# Single replacements in a nanobody against a phosphopantetheine attachment site

The target was a small protein sequence from Propionibacteriaceae, possibly one domain of a larger protein, annotated as a phosphopantetheine attachment site. The binder was a nanobody (VHH) of 119 residues. All structures and binding effects reported here were computed, and none was measured.

Target sequence: MDEARKALMTAVEDVLYETDLSLANDDTLLKDLGANSIDRVDIIITAMNNLGIRCDLMSFQEARSIGEISEILAAQRA

Starting nanobody: QVQLVESGGGLVQAGGTLKLSCAASGSITRIYAMAWYRQAPGKQRELVASIWSNGNIEYADSVKGRFTISKDNAENTLYLRMNSLKPEDTAVYYCKAFLEARPRWHSYWGQGTQVTVSS

The two are predicted to dock like this:
């Protein structure tokens, strides 16, 4: 979980460039950080690559928050 | 290897219509989403419209009602029909796709096609 969350937050910084993440938590929606729907997919793909996992993007179709996305990423590493 | 190739740009009078195409070629297993972006001189690239594998379509407010995004799944070709064009629609239009090219999901951009709308 912590590794997945860290990889996701790194991906957010890479895609959304200069976003302030100091107040972000598991309930934070990516759209509240400034991500449009396309940015969300970029972030997810980047995070998967950072973790070295191969996962069907359809697994994320309902996930919007940092916590929701991190849980799916963590589950794929098992 | 995957390529996205845009076409259909050009010079058009205000009020006119253009249809842009983006052909996706290569070893593509599935396409998750495709989108049109545009970049006007001196501005950042902005999302114009997107079409998703579940059938959802999104438009930027500035083009809603004037532009129509569509996709030919048999040809893996994305379209943008642009009606009622205005000089402020002048930009390079880019295709973007999220697709599976085994073993991974990838993001690809096309090279862009110029649209110029004269008054």
């Amino acid at each position: 979980m912590d590794e997945a969350r860290k990889a996701l937050m790194t991906a957010v910084e890479d895609v959304l460039y200069e976003t302030d993440l100091s107040l972000a938590n598991d309930d934070t929606l990516l759209k509240d950080l400034g991500a449009n729907s396309i940015d969300r997919v970029d972030i997810i793909i980047t995070a998967m690559n950072n973790l070295g996992i191969r996962c069907d993007l359809m697994s994320f179709q309902e996930a919007r928050s940092i916590g929701e996305i991190s849980e799916i990423l963590a589950a794929q590493r098992a | 290897q995957v390529q996205l190739v845009e076409s259909g740009g050009g010079l058009v009078q205000a009020g006119g219509t253009l249809k842009l195409s983006c052909a996706a070629s290569g070893s593509i297993t599935r396409i998750y989403a495709m989108a049109w972006y545009r970049q006007a001189p001196g501005k950042q690239r902005e999302l114009v419209a997107s079409i998703w594998s579940n059938g959802n379509i999104e438009y930027a407010d500035s083009v809603k009602g004037r532009f129509t995004i569509s996709k030919d799944n048999a040809e893996n070709t994305l379209y943008l029909r642009m009606n009622s064009l205005k000089p402020e629609d002048t930009a390079v239009y880019y295709c973007k796709a999220f697709l599976e090219a085994r073993p991974r999901w990838h993001s690809y951009w096309g090279q862009g096609t110029q649209v110029t709308v004269s008054s």

The site centred on a target helix bearing the hydrophobic Ile38, Val41, Ile45 and Met48, along with Ser37 and the acidic Asp42. It extended to the stretch from Arg54 to Met58. The nanobody approached it with all three complementarity-determining regions (CDRs) and part of its framework.

Residues are numbered sequentially along each chain, without an antibody numbering scheme. Each candidate carried one replacement in the binder and was compared with the current lead, initially the starting nanobody.

## Y32L

Making Y32L lowered predicted binding. Tyr32, in CDR1, had packed against the target's Val41, Leu57 and Met58, whereas the candidate could not be placed on the target with confidence. Leucine is hydrophobic but shorter, and it may have been unable to cover this patch as a flat ring did.

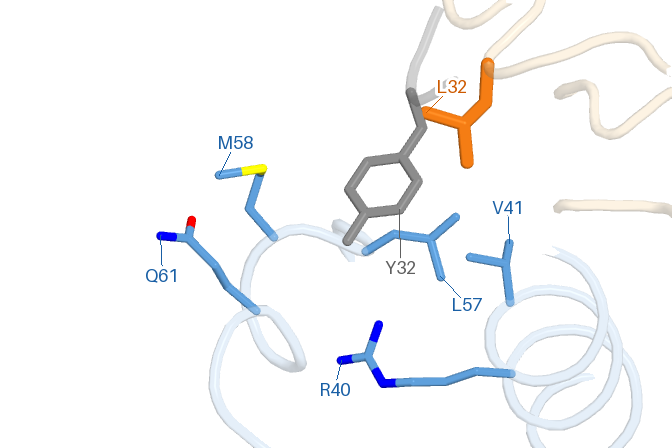
Y32L is shown near Val41, Leu57 and Met58, with the old side chain gray, the new one orange and target residues blue. Throughout, dashed lines are the polar contacts of just the one model drawn; only those that persist from model to model count as bonds in the text.

## F98W

According to the prediction, F98W made the binder worse at holding the target. Phe98, in CDR3, had lain against the target helix at Ile38, Val41, Asp42 and Ile45. No reliable binding arrangement emerged with tryptophan, whose double ring was possibly too bulky for so central a position.

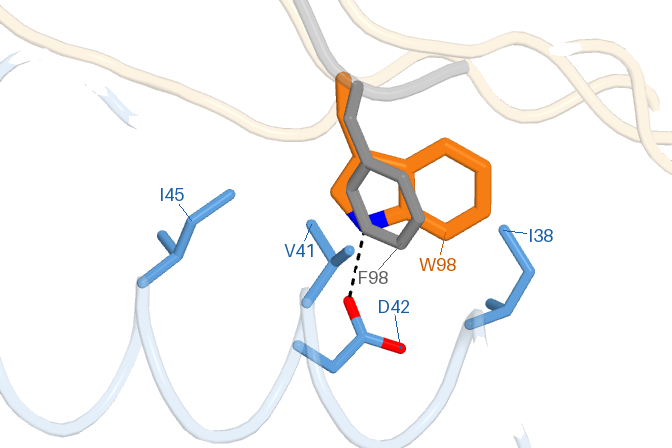
F98W is shown with the target's Ile38, Val41, Asp42 and Ile45.

## W105K

The W105K candidate was predicted to bind far more loosely than the current lead. Trp105, in CDR3, had rested on the target's Ile45, Met48 and Leu57 and formed a hydrogen bond to the backbone of its Cys55. The lysine candidate's position was uncertain. A narrow, charged side chain was probably a poor substitute for a broad ring on this hydrophobic surface.

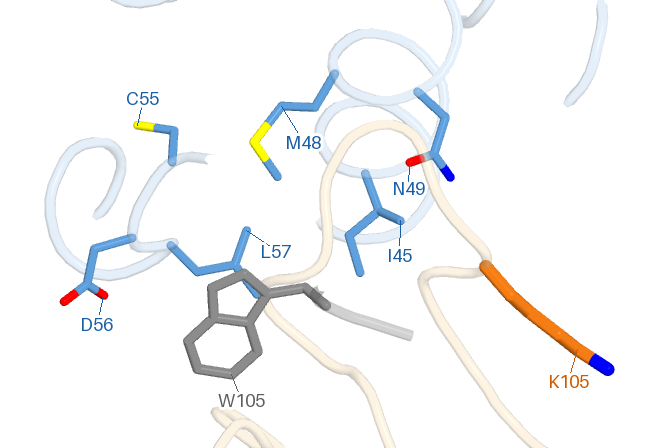
W105K, laid onto the earlier design's pose, is shown with the target's Ile45, Met48, Cys55 and Leu57.

## R30Y

When R30Y was introduced, computed binding went down. Arg30, in CDR1, had formed a salt bridge with the target's Asp56, a pairing that neutral tyrosine cannot reproduce. This may have mattered, although the modelled complex was too uncertain to show what tyrosine did instead.

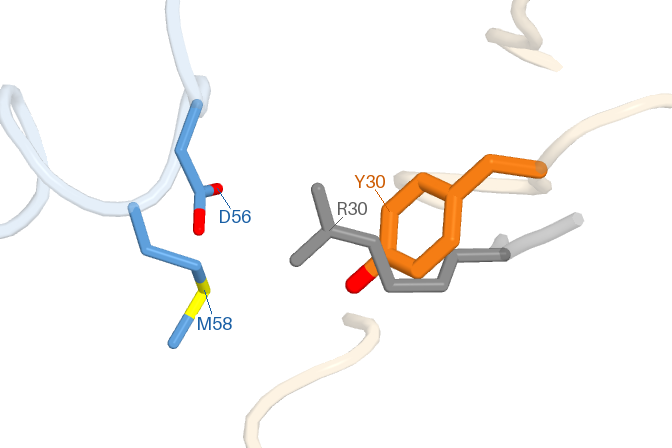
R30Y is shown with the target's Asp56 and Met58.

## A35G

The prediction left the binder with a poorer hold on the target after A35G. The methyl group of Ala35, in CDR1, had packed against the target's Ile38, and the glycine candidate gave no dependable complex. Removing the methyl may have opened a gap or made the binder's backbone more flexible.

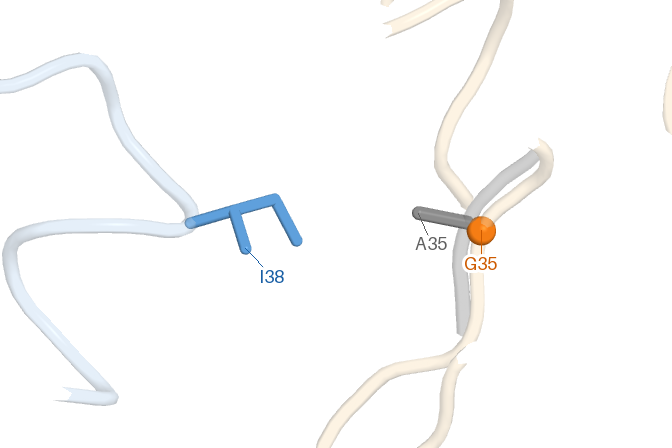
A35G is shown with the target's Ile38.

## S50K

With S50K, modelled binding was far looser than in the current lead. Ser50, in CDR2, was another small residue lying against the target's Ile38. The candidate did not settle into a credible position, plausibly because a long, charged lysine could not fit beside that hydrophobic side chain.

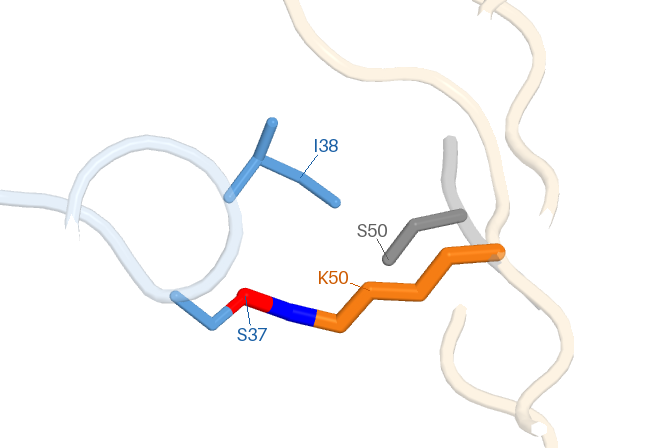
S50K is shown with the target's Ser37 and Ile38.

## Y32G

Making Y32G reduced predicted binding. Where Tyr32 had covered the target's Val41, Leu57 and Met58, glycine only grazed Leu57. The interface also shifted: the binder's Trp52 lost its packing on the target's Ser37 and Ile38, while the binder's Asn54 came to rest on Met58.

The binder's Arg104 and Trp105 gained hydrogen bonds to the target's Asn49, and Arg104 moved away from the like-charged target Arg54. These gains apparently did not make up for the lost packing.

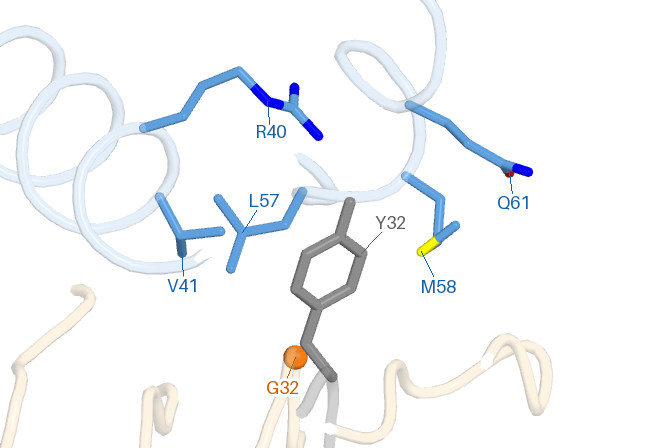
Y32G is shown with the target's Val41, Leu57 and Met58.

## S53T

According to the prediction, S53T made the binder no better or worse at holding the target. Ser53, in CDR2, had only brushed the target's Met58, and threonine made no consistent contact. The position appeared to contribute little, and the replacement was not kept.

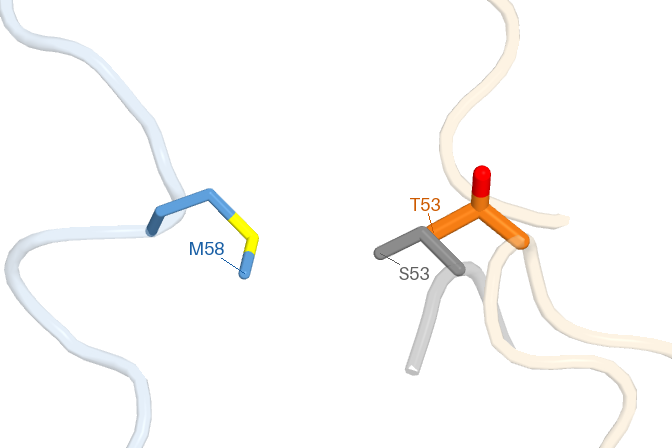
S53T is shown with the target's Met58.

## R30H

The R30H candidate was computed to be a looser binder than the current lead, and its placement was unresolved. Histidine is shorter than arginine and mostly uncharged at neutral pH, so it was unlikely to maintain the salt bridge to the target's Asp56. Together with R30Y, this suggested that arginine's reach or charge helped the starting interface.

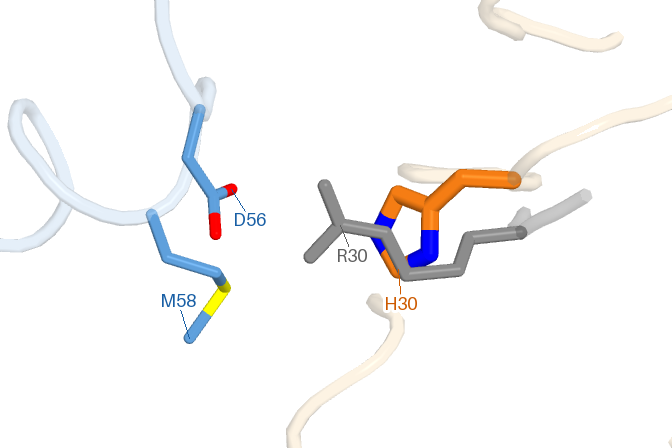
R30H is shown with the target's Asp56 and Met58.

## H106Y

When H106Y was introduced, predicted binding stayed about the same. His106, in CDR3, had made only glancing contact with the target's Ile45, and tyrosine did likewise. The larger ring found no additional surface to cover, and the current lead was retained.

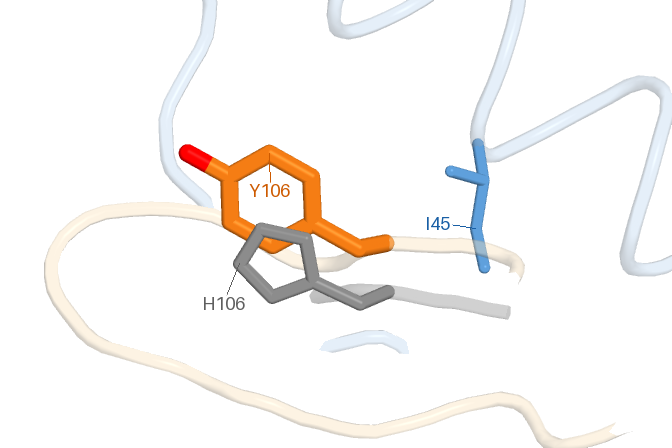
H106Y is shown with the target's Ile45.

## Y32F

The binder's predicted hold on the target was essentially unchanged by Y32F. Phenylalanine packed against the target's Val41, Leu57 and Met58 just as tyrosine had. Set beside the leucine and glycine candidates, this indicated that the aromatic ring mattered and the hydroxyl was dispensable. Tyr32 stayed in the current lead.

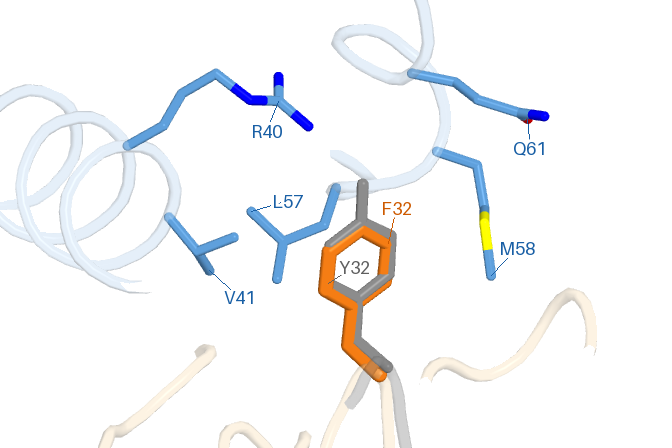
Y32F is shown with the target's Val41, Leu57 and Met58.

## W52L

With W52L, modelled binding was on par with the current lead. Trp52, in CDR2, had packed on the target's Ser37, Ile38 and Val41, whereas leucine only skimmed Ser37 and Ile38. The binder's framework Tyr37 also lost its packing on Ile38. The contacts did not explain why these losses were tolerated, and the replacement was not carried forward.

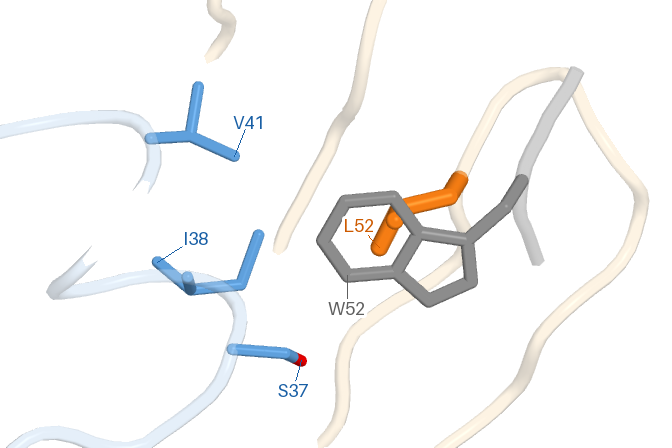
W52L is shown with the target's Ser37, Ile38 and Val41.

## P103L

Making P103L raised predicted binding, and this candidate became the current lead. Pro103, in CDR3, had packed against the target's Arg54, yet leucine made only marginal contact with it, so direct contacts did not account for the gain. Proline restricts the backbone, and removing it may have let the loop adopt a more suitable shape.

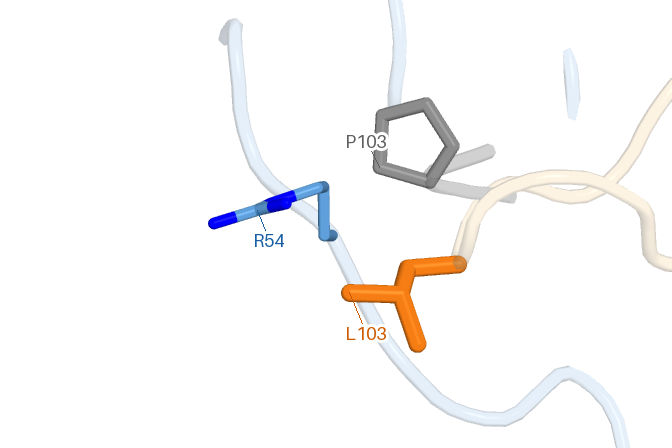
P103L is shown with the target's Arg54.

## W105M

According to the prediction, W105M made the binder far worse at holding the target. In the current lead, which now carried Leu103, Trp105 packed on the target's Ile45 and Leu57. Methionine yielded no trustworthy complex despite being hydrophobic. The similar result with lysine suggested that this surface needed the breadth and rigidity of the tryptophan ring.

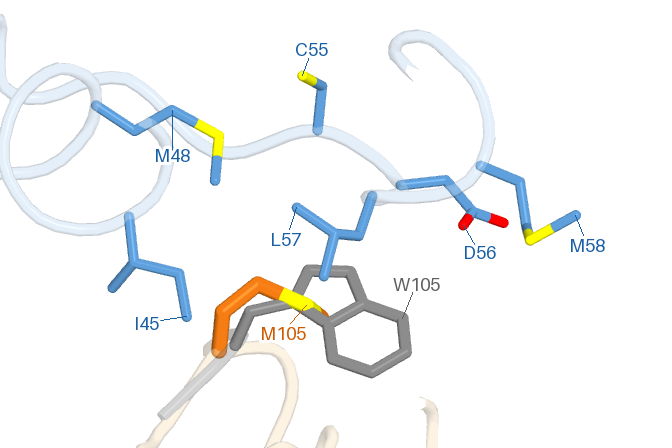
W105M is shown with the target's Ile45, Met48 and Leu57.

## Y32L on the P103L background

Y32L was predicted to leave the binder far looser than the current lead. Tyr32 had still been lying across the target's Val41, Leu57 and Met58, and the leucine candidate again could not be reliably positioned. The preference for an aromatic ring therefore seemed to persist after the change in CDR3.

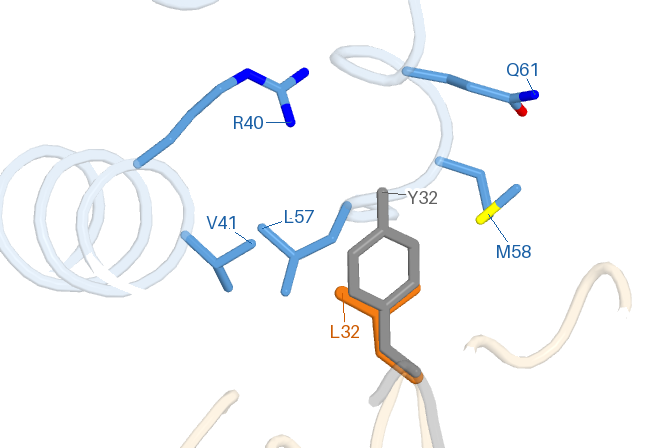
Y32L is shown with the target's Val41, Leu57 and Met58.

## F98L

When F98L was introduced, computed binding rose by a large margin, and the candidate became the current lead, carrying P103L as well. Leucine packed on the same target residues as phenylalanine: Ile38, Val41, Asp42 and Ile45. The contact changes lay elsewhere. The binder's Tyr37 gained hydrogen bonds to the target's Asn36 and Asp39, and the binder's Lys96 began to pack against Asp42.

A smaller side chain may have let the helix seat more closely, which would also fit the poorer prediction for tryptophan. The salt bridge between the binder's Arg30 and the target's Asp56 disappeared, so any benefit it gave the starting interface was not essential in this arrangement.

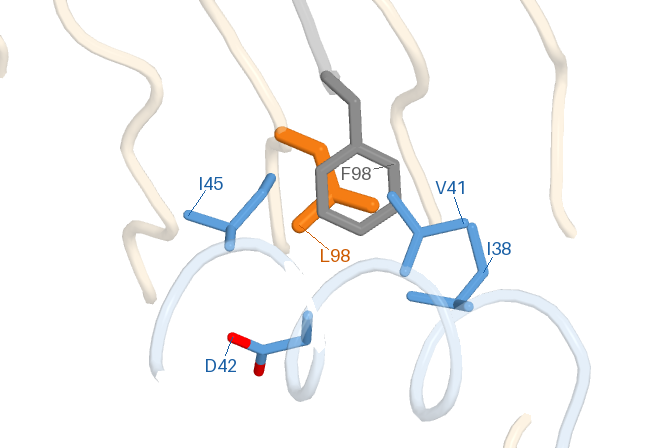
F98L is shown with the target's Ile38, Val41, Asp42 and Ile45.

## N56I

The prediction found N56I neither better nor worse at holding the target. At this CDR2 position, neither asparagine nor isoleucine touched the target consistently. The added hydrophobic surface apparently had nothing to pack against, and the replacement was not kept.

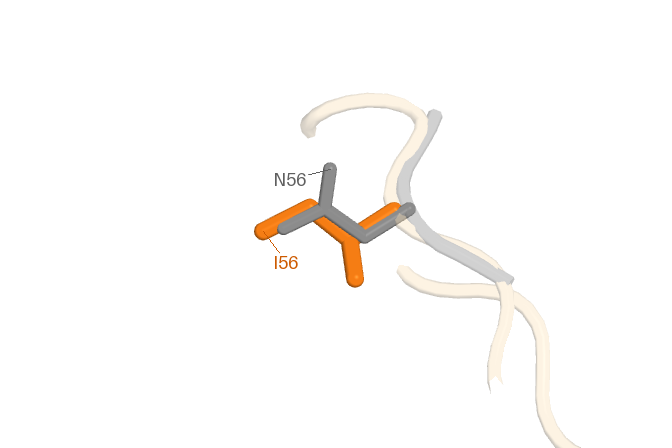
N56I is shown with no target residue close enough to be drawn.

## H106G

The H106G candidate was modelled as binding about as tightly as the current lead. Glycine, like histidine, lay at the edge of contact with the target's Ile45. The binder's Arg104 gained a hydrogen bond to the target's Asn49 without an evident benefit. As with tyrosine, the side chain at this position seemed to matter little, and His106 was retained.

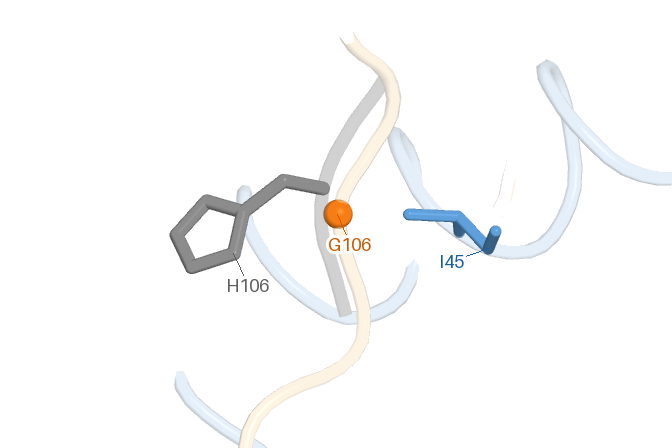
H106G is shown with the target's Ile45.

## The final design

The best design overall carried P103L and F98L. It was predicted to bind far better than the starting nanobody, and its interface was modelled with confidence.

Final nanobody: QVQLVESGGGLVQAGGTLKLSCAASGSITRIYAMAWYRQAPGKQRELVASIWSNGNIEYADSVKGRFTISKDNAENTLYLRMNSLKPEDTAVYYCKALLEARLRWHSYWGQGTQVTVSS

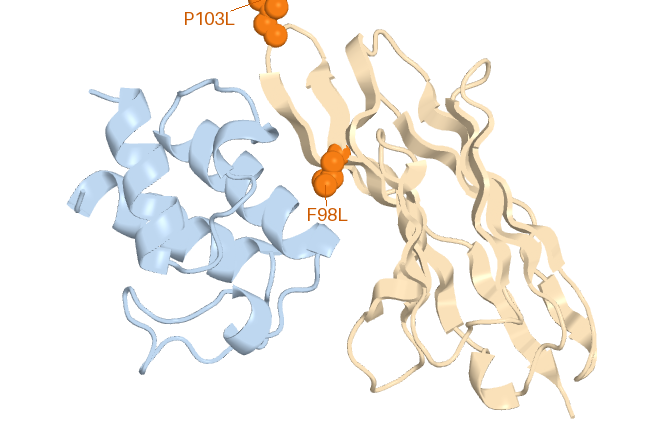
The whole final complex is shown with the target pale blue, the binder pale orange and the side chains that differ from the start as orange spheres.

## What this target wants from a binder

The predictions favored close, largely hydrophobic packing along the target helix and the neighboring Leu57. At binder position 105 they favored tryptophan, which in the final model covered the target's Ile45, Met48 and Leu57 and hydrogen-bonded to its Asn49 and the backbone of Cys55. Position 32 called for an aromatic ring, tyrosine or phenylalanine, over the target's Val41 and Leu57. Position 98 was best served by the compact leucine, and the small Ala35 and Ser50 suited the space beside the target's Ile38. Leucine was preferred to proline at position 103, where the final binder's backbone hydrogen-bonded to the target's Arg54.

Polar contacts surrounded this core. The binder's Lys96 and Ser107 engaged the target's Asp42, its Tyr37 reached Asn36 and Asp39, its Glu58 met Ser37, its Gln44 met Glu18, and its Glu100 paired with Arg54. None of these binder residues was replaced, so their individual contributions remained untested.

The predictions argued against non-aromatic residues at binder positions 32 and 105, extra bulk at 98, lysine at 50 and glycine at 35. Replacing Arg30 with tyrosine or histidine was unfavorable in the starting design, although its salt bridge was absent from the final one. Position 52 tolerated leucine, and the replacements tried at the peripheral positions 53, 56 and 106 made little difference to predicted binding.